Binder replacements against the TfoX N-terminal domain-containing protein from Actinomycetes

Target sequence: MTDRDRPGNQASLALLETLAARFSEDPLVESGTMFRSPGMKVGGKIFAFLGGGDRLIVKIPRHRAEAIIAAGEAEPVTMGTRTMKEWVAYPAVPDEPQETEQRWSRAVDEAYAYVKSLGSE

Starting binder sequence: SPADEFVRVLQKLVDQGYSEDIIVFLMSDLLEEIVTEKVFTEIANKVGSPRNRRIFRRVLREFARRAQ

All structures and binding outcomes here are computed predictions, with no experimental measurements behind them.

1. What does F25->L do in helix 2 of the starting binder, the first baseline? It is expected to reduce affinity and is not kept. The phenylalanine rests against target K45 and I46, whereas the leucine design has no reliable placement on the target. Both side chains are hydrophobic, so the difference may lie in how leucine's branched shape fits here.

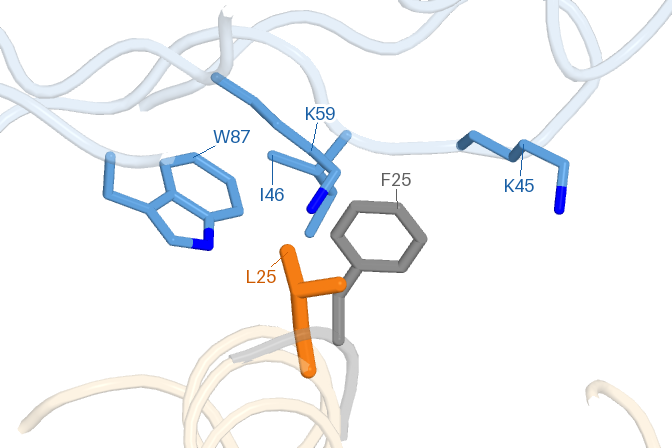
F25->L is shown with the old side chain in gray, the new one in orange, and target K45, I46, K59 and W87 in blue. These views use one predicted model apiece and draw its polar contacts as dashes; the discussion ignores those that don't recur across predictions.

2. How does the binder fare with L26->E, one position along? Predicted binding is greatly reduced, and L26 stays. The leucine lies against a hydrophobic patch formed by target F49, M79 and W87. With glutamate, no dependable complex emerges, probably because burying a charge among these side chains is costly.

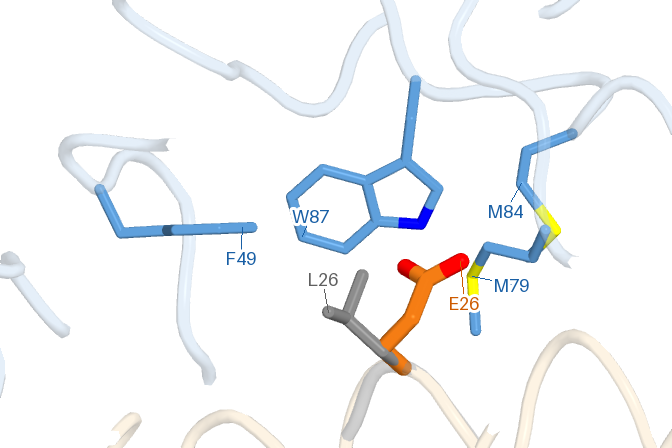
L26->E is laid onto the earlier design's pose, beside target F49, M79, M84 and W87.

3. What follows from reversing a charge in binder helix 2 with E33->K? Predicted binding is reduced, so the baseline stands. E33 touches target K85 and forms a salt bridge with it. Lysine would presumably turn that attraction into repulsion, although the new design's binding geometry is uncertain.

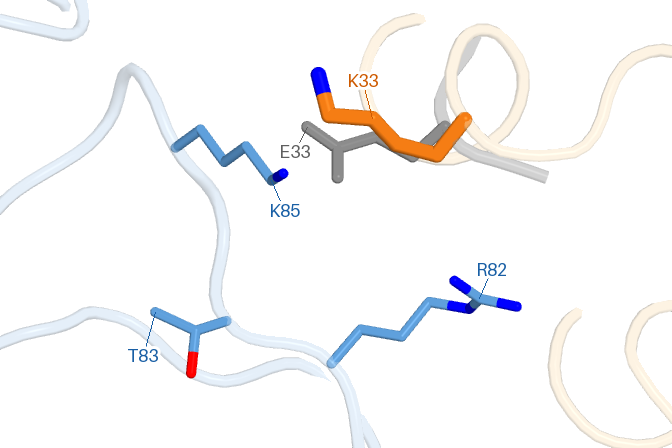
E33->K appears with target R82, T83 and K85.

4. Does R65->Y in binder helix 4 make a difference? Predicted binding is essentially unchanged, and R65 is retained. The arginine sits near the like charge of target K45. Tyrosine only grazes target K45 and G119, while binder E62 gains a salt bridge to that lysine. The charge pairing looks more favorable but brings no clear predicted benefit.

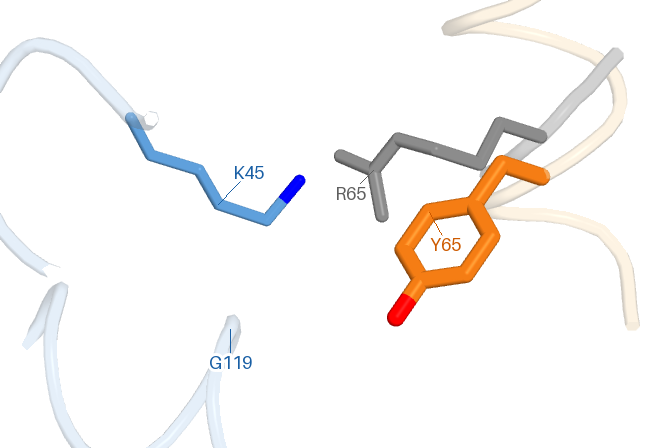
R65->Y is drawn beside target K45 and G119.

5. What happens with Y18->R, in the loop before binder helix 2? This replacement is expected to reduce affinity and is set aside. Y18 leans on target F49, and the arginine design cannot be placed with confidence. A flexible, charged side chain may be a poor substitute for a ring against this aromatic surface.

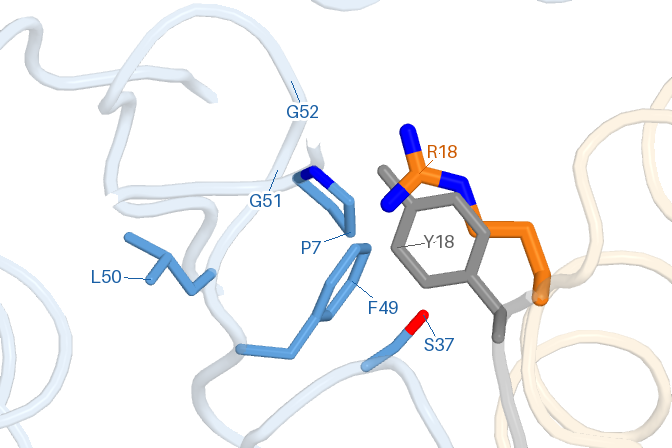
Y18->R is shown among target P7, S37, F49, L50, G51 and G52.

6. What is the effect of F40->L in binder helix 3? Predicted binding is improved, and this design becomes the baseline. Neither residue makes lasting contact with the target, so the contacts do not explain the gain. An adjustment in the binder's own packing is one possibility.

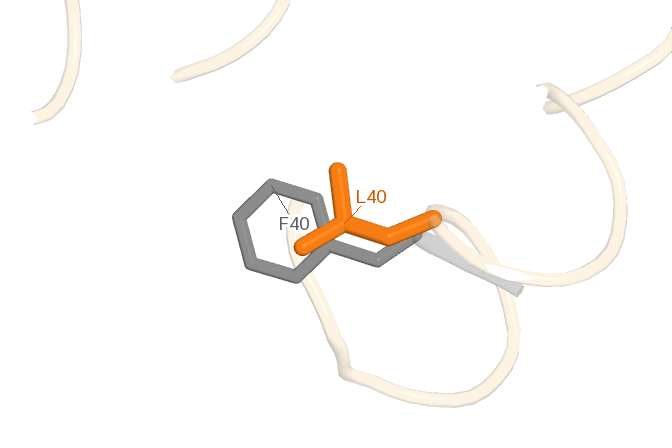
F40->L is shown with no target residue near enough to draw.

7. How does this baseline respond to L26->H in helix 2? The replacement is expected to reduce affinity sharply, so leucine remains. Its contacts with target F49, M79 and W87 give way to an uncertain binding arrangement. Histidine need not be charged, which suggests that polarity or an ill-fitting shape is enough to upset this patch.

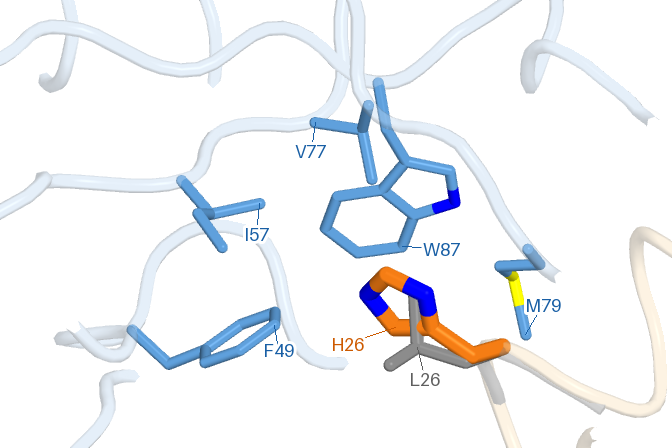
L26->H appears with target F49, I57, V77, M79 and W87.

8. What comes of F63->V in binder helix 4? It is expected to enhance affinity, making F40->L + F63->V the baseline. Position 63 has no persistent target contact before or after, and elsewhere binder L30 loses its contact with target M79. Neither observation accounts for the improvement, which may arise within the binder's fold.

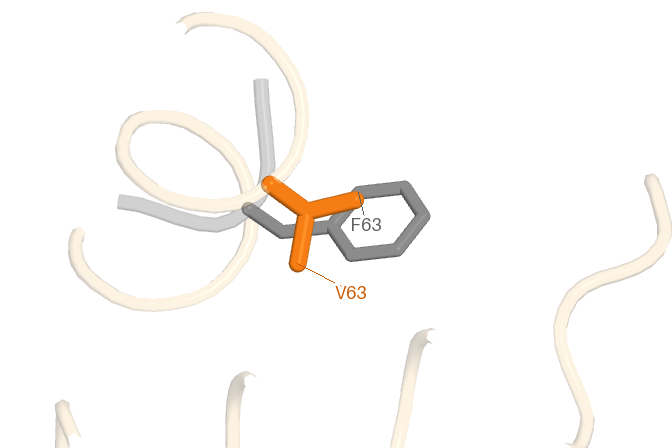
F63->V is shown without target residues, as none lies close enough.

9. Where does Y18->L in the binder's loop lead? Predicted binding is greatly reduced, and tyrosine stays. In this baseline, Y18 touches target P7, F49 and G51 and hydrogen-bonds to the backbone of target G52. Leucine keeps only the F49 contact, although binder D21 gains packing against target K41. Taken with the arginine design, this suggests that the site favors tyrosine's broad ring and hydroxyl group.

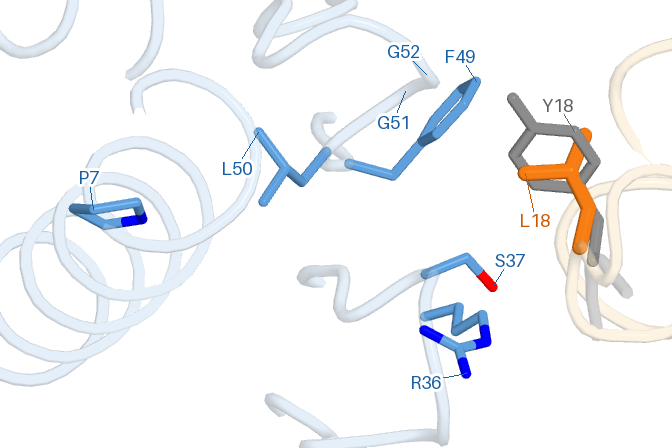
Y18->L is drawn with target P7, R36, S37, F49, L50, G51 and G52.

10. What does E33->K do in a binder that now carries F40->L + F63->V? It is expected to reduce affinity severely and is again dropped. The helix 2 glutamate that pairs with target K85 is gone, and no trustworthy complex is modelled. A loss in both backgrounds supports a preference for negative charge here.

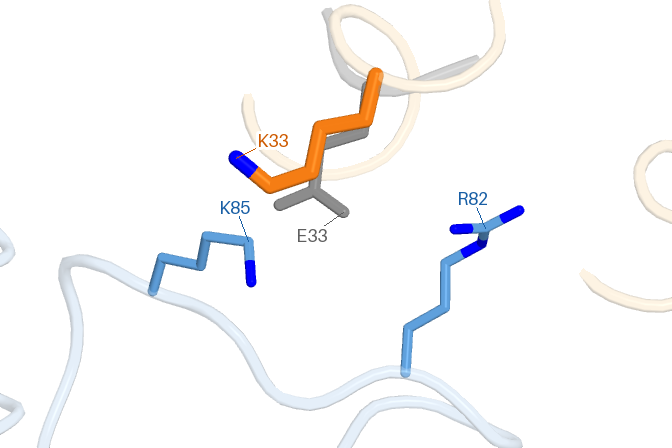
E33->K is shown beside target R82 and K85.

11. How does D29->N in binder helix 2 turn out? Predicted binding is strongly reduced, leaving the baseline as it is. D29 forms a salt bridge with target K59 and a hydrogen bond with target W87, despite lying near the like charge of target E86. The asparagine design has no well-defined position on the target. Since asparagine is similar in size but neutral, the charge seems to be what matters.

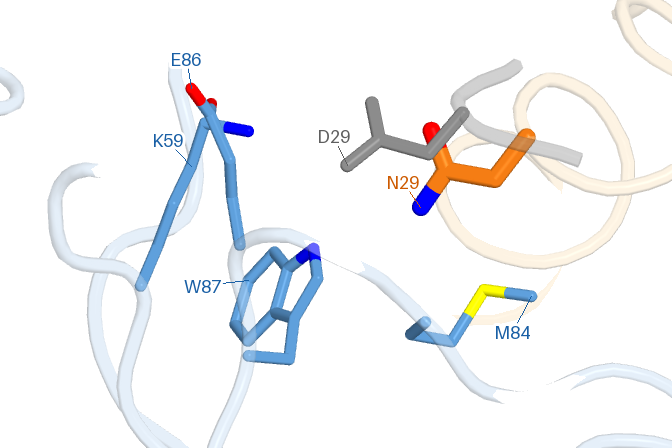
D29->N appears among target K59, M84, E86 and W87.

12. Does V9->I in binder helix 1 alter the prediction? Predicted binding is about the same, and valine is kept. V9 contacts target M79, and isoleucine, one carbon larger, also reaches target G80. The added contact apparently contributes little.

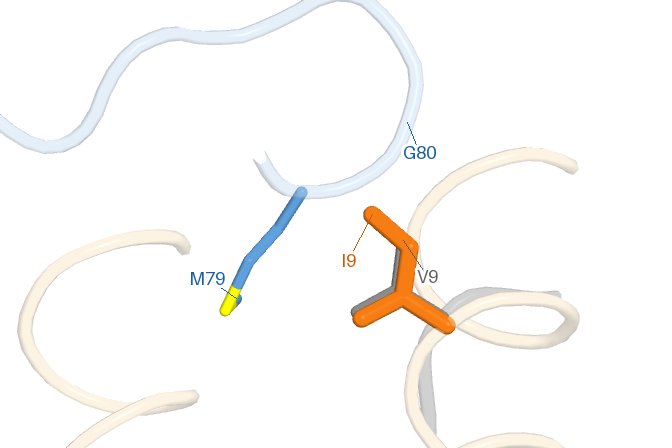
V9->I is drawn next to target M79 and G80.

13. What results from F25->A in binder helix 2? Predicted binding is improved, and the replacement joins the baseline. Where phenylalanine meets target K45 and I46, alanine meets target I46 and W87. Binder D21 also gains packing against target K41, while binder S19 loses a backbone hydrogen bond to target S37. A methyl group may let the helix settle in a way that neither phenylalanine nor leucine allows, though the leucine design comes from an earlier baseline.

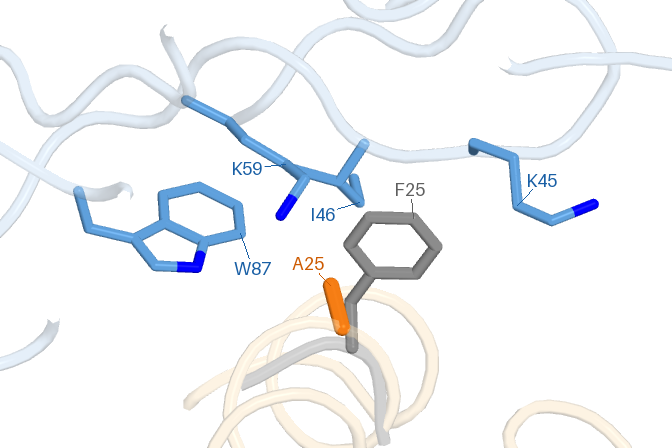
F25->A is shown with target K45, I46, K59 and W87.

14. What about L26->R, next to the binder's new alanine? Predicted binding is greatly reduced, and the design is set aside. Leucine still sits against target F49, M79 and W87 in the baseline, but arginine yields no convincing bound arrangement. Glutamate, histidine and arginine together suggest that this patch needs a nonpolar partner.

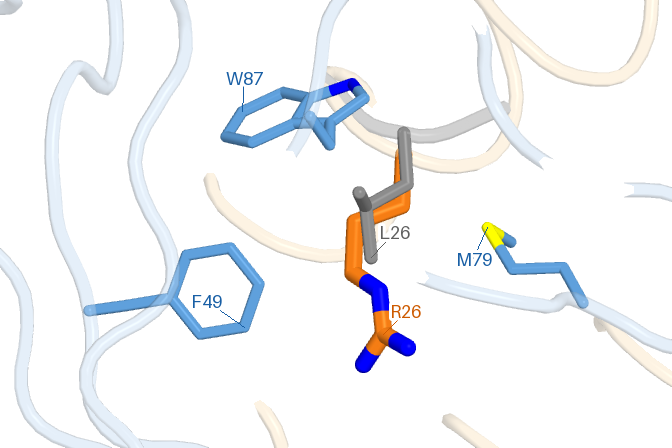
L26->R appears beside target F49, M79 and W87.

15. How does binder helix 1 take V9->W? Predicted binding is roughly unchanged, so V9 remains. Tryptophan keeps the contact with target M79 and adds target G80. However, binder E5 loses its hydrogen bonds to target T81, and binder L26 loses touch with target M79. The gains and losses may offset each other.

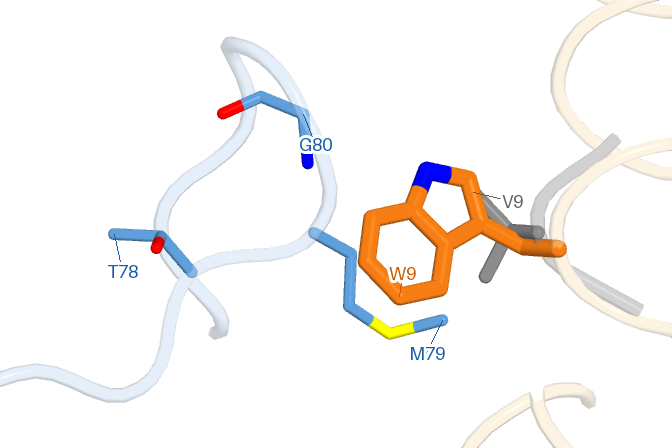
V9->W is drawn with target T78, M79 and G80.

16. What does E62->N do in binder helix 4? It is expected to leave affinity much as it is and is not adopted. The glutamate only brushes target K45, and the asparagine makes similarly faint contact with target E121. Neither appears to contribute much to the interface.

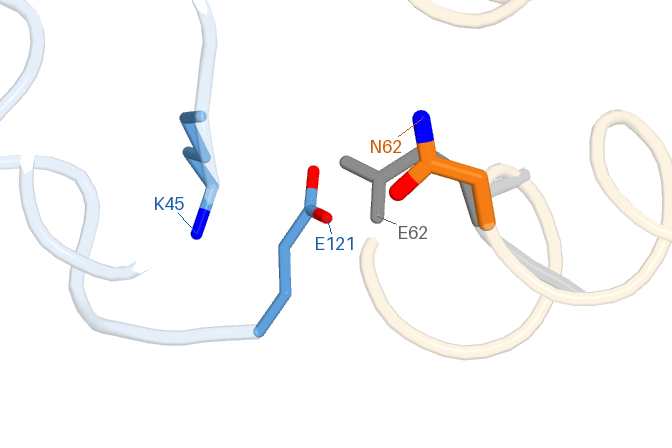
E62->N is shown near target K45 and E121.

The best design overall carries F25->A + F40->L + F63->V. Its predicted binding is greatly improved over the start, and its interface is modelled with confidence.

Final binder sequence: SPADEFVRVLQKLVDQGYSEDIIVALMSDLLEEIVTEKVLTEIANKVGSPRNRRIFRRVLREVARRAQ

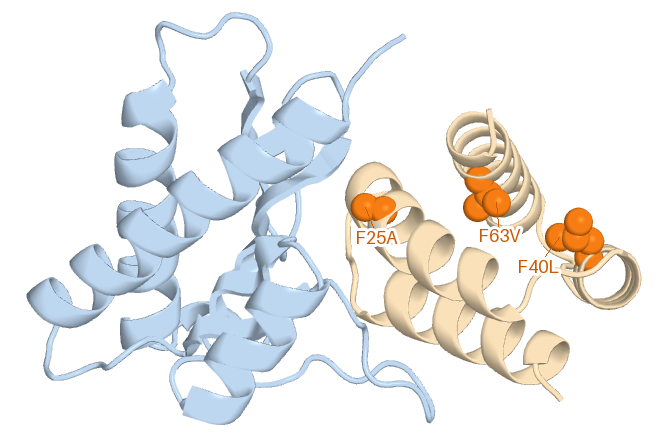
The whole final complex shows the target in pale blue and the binder in pale orange, with the side chains of F25->A + F40->L + F63->V as orange spheres.

What does this target want from a binder? The predictions favor an interface built around binder helix 2, with nonpolar L26 against target F49, M79 and W87, and I22 against target S37, I46 and F49. At binder position 25, small alanine is preferred. Acidic binder residues flank this patch and meet the target's positive charges: D21 pairs with target K41, D29 with target K59, E33 with target R82 and K85, and E5 in helix 1 with target R82. Tyrosine is favored at binder loop position 18, against target F49. The roles of binder E5, D21 and I22 rest on modelled contacts alone.

Binder positions 9, 62 and 65 tolerate the replacements tried. Away from the interface, leucine at 40 and valine at 63 are favored over phenylalanine. The predictions argue against giving the binder a polar or charged residue at 26, leucine at 25, arginine or leucine at 18, a neutral amide at 29, or a positive charge at 33.